The target is a Rhodococcus protein containing a DnaB-like helicase N-terminal domain, and the sequence used here may represent just one domain of it.

Target sequence: MTRPVRPVGPDPDPETLFVGGLLWATPADARDVLPYVAPDDFEHVGTRALVLTIGHLIDAGRPHDTTAVADELQRRGDLGGPAGDLIRRALLDATTAGASANPLALHAYASQVVAESYRRRFEVIGKALVEAAATAAEADLMPLLRAAGTDAARHTKRLAQLRGETV

The binding site spans several helices and their neighboring loops, against which a 70-residue minibinder laid its two helices.

Starting binder: SRRRREELRRELVEELRRRYRRFEREPERLEEKFEEGPDEEFDRELAEFFRKVGALSREFQREMEEVERL

Here is the predicted structure of the unmutated complex.
Amino acid sequence: MTRPVRPVGPDPDPETLFVGGLLWATPADARDVLPYVAPDDFEHVGTRALVLTIGHLIDAGRPHDTTAVADELQRRGDLGGPAGDLIRRALLDATTAGASANPLALHAYASQVVAESYRRRFEVIGKALVEAAATAAEADLMPLLRAAGTDAARHTKRLAQLRGETV
Amino acid sequence: SRRRREELRRELVEELRRRYRRFEREPERLEEKFEEGPDEEFDRELAEFFRKVGALSREFQREMEEVERL
Repeated sequence: MTRPVRPVGPDPDPETLFVGGLLWATPADARDVLPYVAPDDFEHVGTRALVLTIGHLIDAGRPHDTTAVADELQRRGDLGGPAGDLIRRALLDATTAGASANPLALHAYASQVVAESYRRRFEVIGKALVEAAATAAEADLMPLLRAAGTDAARHTKRLAQLRGETV
Repeated sequence: SRRRREELRRELVEELRRRYRRFEREPERLEEKFEEGPDEEFDRELAEFFRKVGALSREFQREMEEVERL
């Protein structure tokens, strides 16, 4: 007899889980992971805005819970209009995910975000290399490949650091 | 000891989940209202939810910081 594990509804994505973890984390725990994520690791505009806001609040020595984040976004005028709706939706989702999942798994969530970012970036680079092979000047090919390698190396270094691997 | 601190941290997470349970149906309701189009009542309800959960988050963070000092 099969025993399917079929959750009711979608699992939160890694970006939502990571932001959720940050909203519940102490400043010390957050500081342990934030240096190893970058804004461009976040595919979604809402989660990207939230991570940036949380980082700013922590750097300023201010509270970074859901209320504090909402207050800061409101003060900045970031909650209005369609972009603000995306941010408010992301904050609701992250607040929920953080409470329901494992708020102590912050490094694991960060690792998942950076790993997915790495694959997305690698795909973009691959497409750019194929296009360059067809259309770019010969002198431009090696600089493009070199830049791509440097970018990939930065991702793998950040992943190693998040996973507790010595660099 | 690190073992004792780890046990206390897990206990705090379990306590957090118990205290959060009173809010567990609000996100689903709020998400439905997002799909219908936010209005002034929704804005107030969302802000109230954030305030309640934010207060819980601050309590949890303080308790975790106390454990860190052990």

On the target, W24, L92, P103 and L104 offer hydrophobic surface, the backbone around L23 and T66 offers hydrogen-bonding partners, and D29, D65, R88 and R89 supply charge. All structures and effects on binding described here were computed rather than measured.

The first candidate combined Y to Q at position 20 with D to Q at position 43, and predicted binding was weaker. In the binder's first helix, Q20 kept the tyrosine's contact with target A99 and added W24 and a hydrogen bond to the G98 backbone. In the second helix, neutral Q43 gave up a salt bridge to target R88. Losing either the ring or the charge could have been responsible.

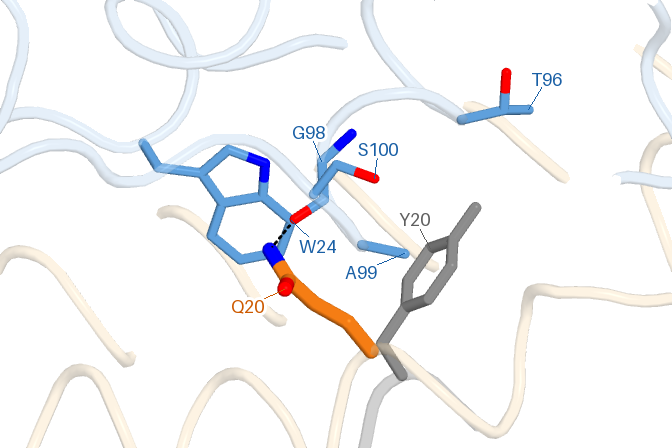
Y to Q at position 20 near target W24, G98 and A99, with the old side chain gray, the new one orange and target residues blue. The close-ups each come from a single predicted structure, whose polar contacts are dashed; the text counts only contacts that most of the models share.

Changing S to Q at position 57, in the second helix, was predicted to improve binding. Serine had touched target W24 and hydrogen bonded to the L23 backbone. Glutamine lay against target L23, W24 and D65 and hydrogen bonded to both the backbone and side chain of T66. Its longer reach probably let the amide find partners beyond the range of serine. This became the best design so far.

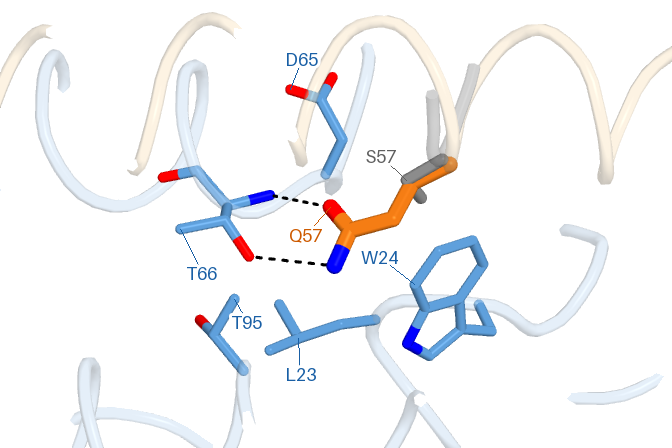
S to Q at position 57, with target L23, W24, D65 and T66.

With Y to M at position 20, predicted binding was essentially unchanged. Methionine retained the contact with target A99 and also reached W24, suggesting that a flexible hydrophobic side chain can stand in for the ring. A tie did not displace the best design so far, so tyrosine stayed.

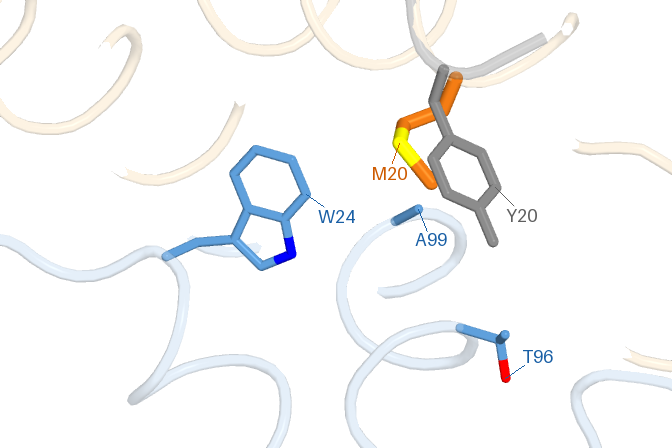
Y to M at position 20, beside target W24, T96 and A99.

The substitution L to M at position 46 was computed to be neutral. Leucine had rested against target R88 and L92, whereas methionine met only R88. Other binder residues also covered target L92, which may explain the tolerance.

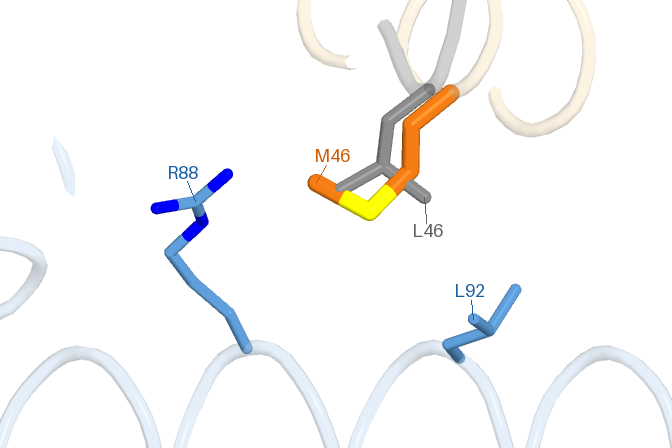
L to M at position 46, with target R88 and L92.

After R to Q at position 51, the modelled interaction stayed about the same. Both side chains merely grazed target T67, so the positive charge apparently contributed little.

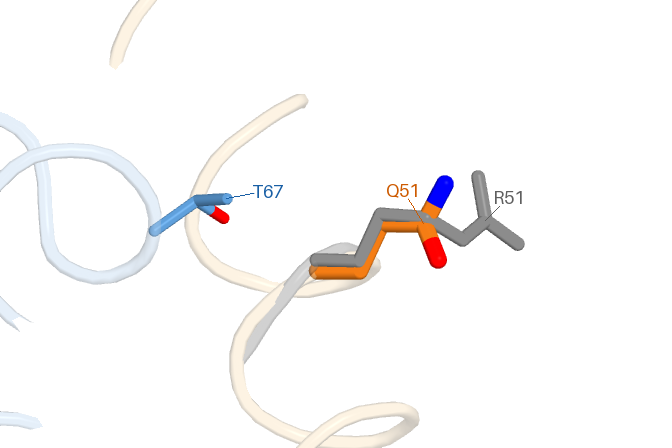
R to Q at position 51, near target T67.

The next candidate paired R to S at position 17 with Q to K at position 57, and predicted binding was much weaker. Position 17 switched its hydrogen bond from the backbone of target A101 to that of A99. K57 bonded to target H64 and the backbone of L23 and A25, but lost both of glutamine's bonds to T66. Binder L30 and L46 also lost contact with target L92. The new bonds seemingly could not compensate, although the two substitutions' effects could not be separated.

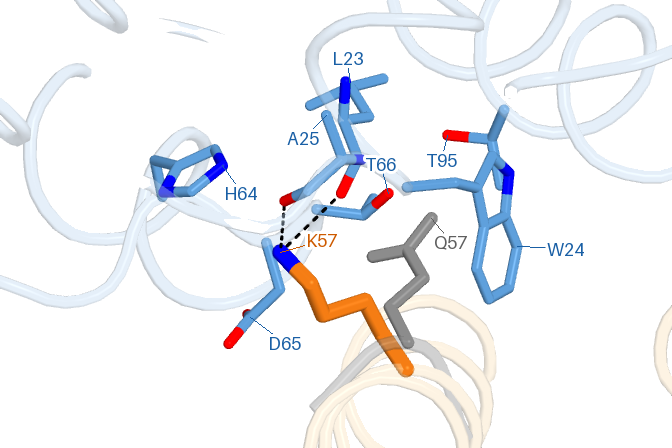
Q to K at position 57, among target L23, W24, A25, H64, D65 and T66.

Substituting F to L at position 50 made little difference to predicted binding. The ring had contacted target T66, A70, L91 and L92; leucine touched T66 and T95 and kept the backbone hydrogen bond with T67. A smaller hydrophobic group thus seemed sufficient. Binder Q57 lost its bond to the side chain of target T66 while keeping the backbone one, hinting that the former was dispensable.

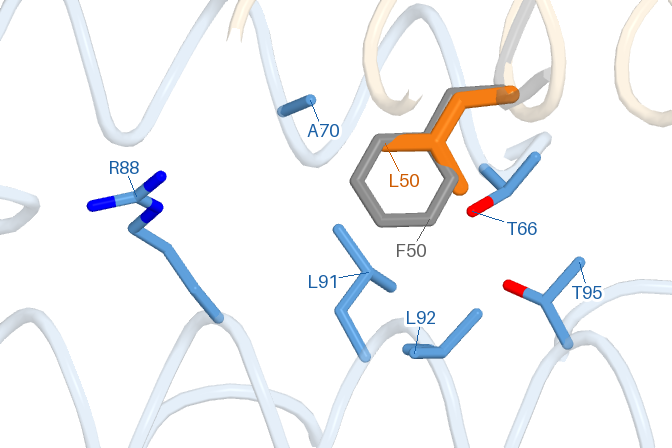
F to L at position 50, with target T66, A70, L91, L92 and T95.

Together, F to L at position 42 and F to P at position 50 were computed to be strongly unfavorable. Position 42 lost only a glancing contact with target R88. P50 kept the backbone bond with target T67 but none of the ring's packing, and binder F34 came away from target R88 and R89. Proline is the likelier culprit, since it fills little space and tends to distort helices, but it was not tested alone.

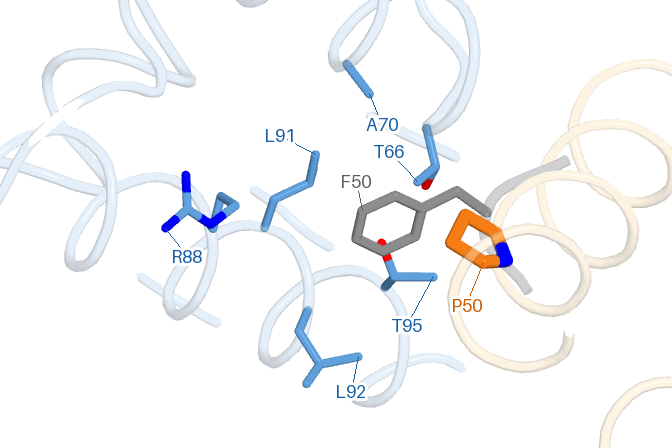
F to P at position 50, facing target T66, A70, L91 and L92.

Combining E to M at position 35 with P to Q at position 38 left the modelled interaction about as strong as before. M35 lost the salt bridge to target R89, and position 38, in the binder's loop, no longer brushed R88. That salt bridge appeared inessential, though the loss of a like-charge approach between binder E31 and target D93 may have offset its cost.

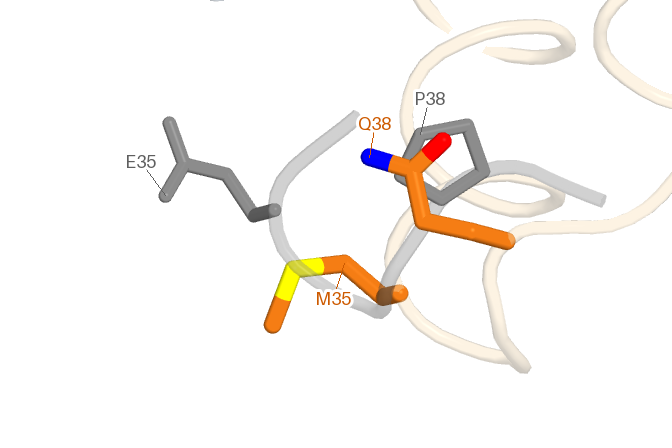
E to M at position 35 and P to Q at position 38, with the old binder superimposed on the new pose and no target residue near enough to draw.

A candidate carrying E to D at position 24 and P to A at position 27 had stronger predicted binding. Neither residue at position 24 made a lasting target contact, and alanine touched target T96 just as proline had. The gains lay nearby: binder Y20 now leaned on target W24 and T96, and binder E31 hydrogen bonded to T96. Removing proline may have let the first helix settle more favorably, but the credit belongs to the pair. Both joined Q57 in the best design so far.

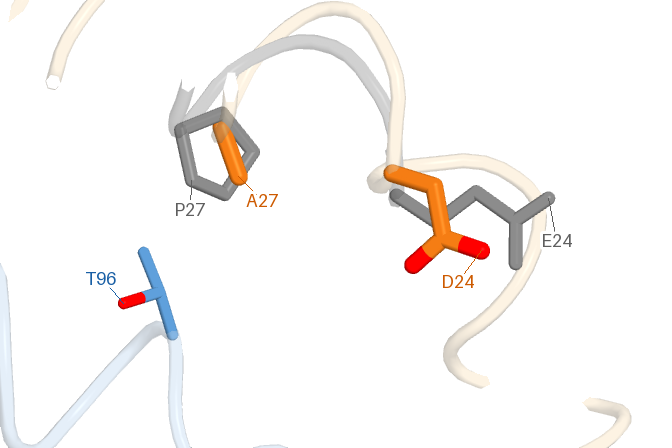
P to A at position 27 and E to D at position 24, with target T96.

Introducing R to S at position 9 and V to D at position 13 was predicted to impair binding. R9 had formed a salt bridge with target D29 and lain against L104, which serine only skimmed. V13 had covered target P103 and L104, while aspartate retained only P103. The pair probably suffered from removing a complementary charge and placing a carboxylate beside a nonpolar patch.

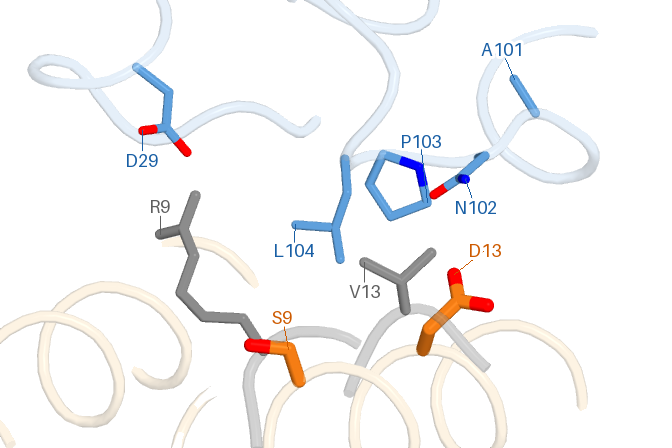
R to S at position 9 and V to D at position 13, near target D29, P103 and L104.

Predicted binding held steady with R to F at both positions 21 and 58. Position 21 had no persistent target contact either way. F58 stayed against target P63 but gave up arginine's salt bridge to D65, apparently at little cost.

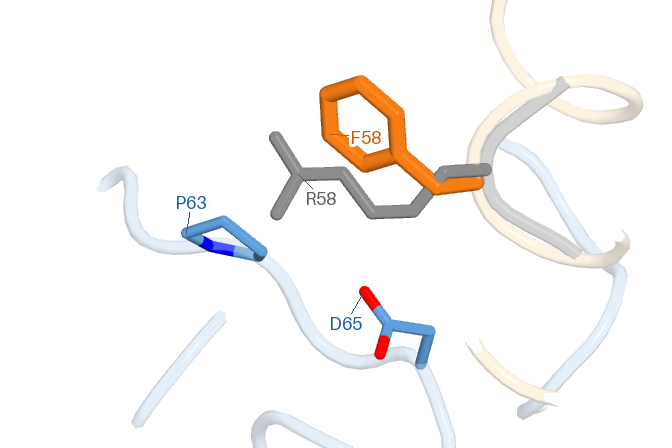
R to F at position 58, beside target P63 and D65.

With A to N at position 27 and Q to Y at position 57, the modelled interaction got weaker. N27 kept the contact with target T96 and added a hydrogen bond. Y57 still touched target L23 and W24 but bonded to the backbone of T95 and A99 instead of to T66, while binder Y20 lost target W24 and T96. The bulky ring may have unsettled this region, though asparagine could share the blame.

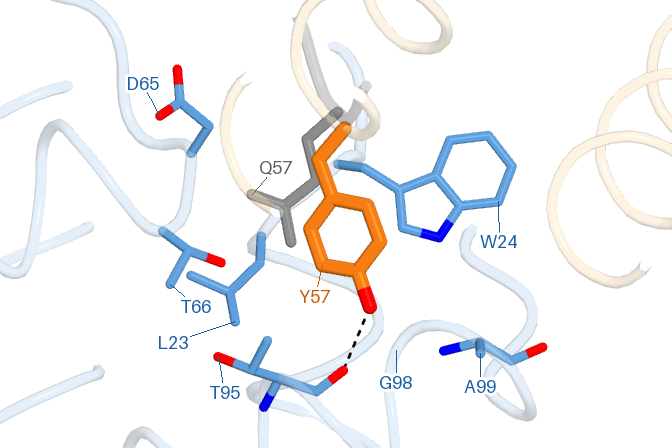
Q to Y at position 57, among target L23, W24, T66, T95 and A99.

The substitution F to V at position 34 had no appreciable effect on predicted binding. Phenylalanine had lain along target R88 and R89, whereas valine met R89 and L92, and the salt bridge from binder D43 to target R88 disappeared. An aromatic ring did not seem necessary here.

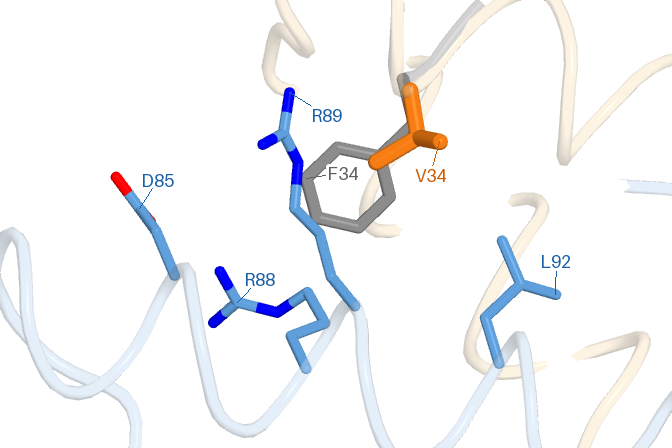
F to V at position 34, with target R88, R89 and L92.

Pairing V to I at position 53 with Q to T at position 57 was predicted to impair binding greatly. Isoleucine contacted target W24 and T95, as valine had. Threonine stayed against target W24 and D65 but lost L23 and both hydrogen bonds to T66, plausibly because it is too short. Crowding by the larger isoleucine could not be excluded.

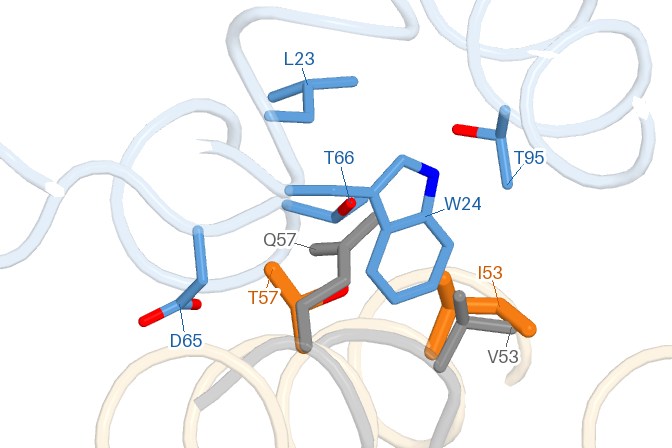
Q to T at position 57 and V to I at position 53, with target L23, W24, D65, T66 and T95.

On its own, R to L at position 58 was computed to be neutral. Leucine still touched target D65 but lost the salt bridge and the P63 contact. As with phenylalanine earlier, this suggested that the position did not need a charge.

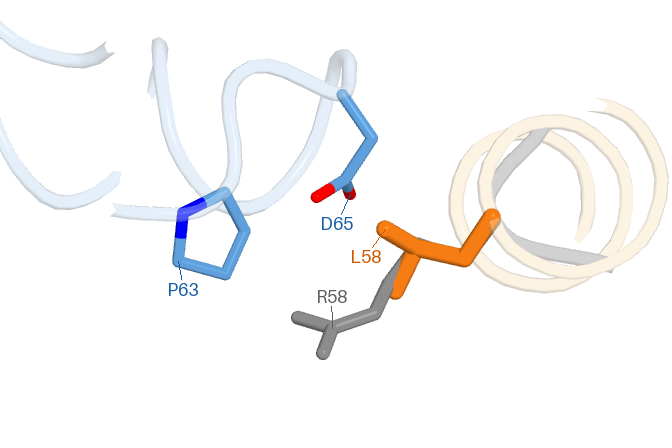
R to L at position 58, near target P63 and D65.

After D to Y at position 43, predicted binding was about the same. Tyrosine replaced the salt bridge to target R88 with packing against R88 and D85 and a hydrogen bond to D85, which may have been an even trade.

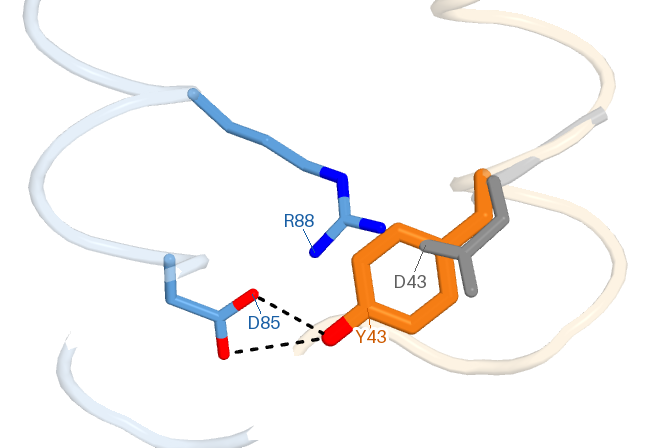
D to Y at position 43, with target D85 and R88.

Changing R to K at position 21 left the modelled interaction essentially unaltered. The charge was conserved, and neither side chain consistently engaged the target.

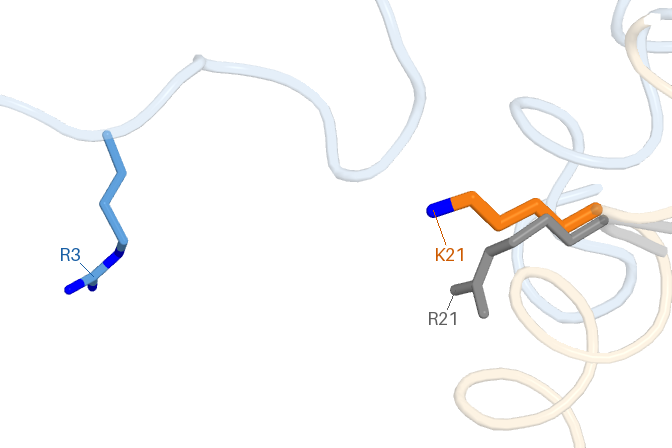
R to K at position 21, with target R3.

The best design overall carried E to D at position 24, P to A at position 27 and S to Q at position 57. Its predicted binding was stronger than that of the starting binder, and its interface was modelled with confidence.

Final binder: SRRRREELRRELVEELRRRYRRFDREAERLEEKFEEGPDEEFDRELAEFFRKVGALQREFQREMEEVERL

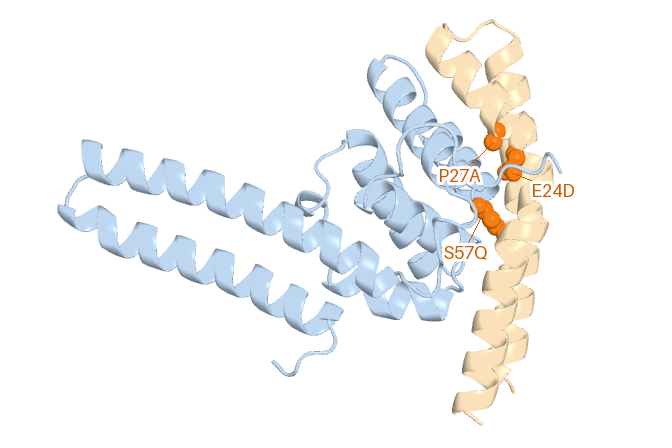
The final complex, with the target pale blue, the binder pale orange and side chains that differ from the start as orange spheres.

Taken together, the predictions favor a hydrophobic binder face with a well-placed amide. Glutamine is preferred at binder position 57, where it lies against target W24 and reaches the T66 backbone. Serine did less well, as did lysine, tyrosine and threonine, although those three each came with a second substitution. Around it, binder L16, Y20, V53, L56 and F60 cover target W24, while binder L30, L46, F49 and F50 cover target L92. Where tested, similar hydrophobic side chains were often tolerated, including methionine at 20 or 46, valine at 34 and leucine at 50. Alanine at 27, facing target T96, is favored in combination with aspartate at 24.

The predictions also favor keeping binder R9 and a nonpolar residue at 13 against target D29, P103 and L104. They argue against aspartate at 13, proline at 50 and glutamines at both 20 and 43, all on evidence from paired substitutions. The salt bridges from binder positions 35, 43 and 58 could each be replaced without a clear predicted penalty, and positions 21 and 51 appear to be permissive.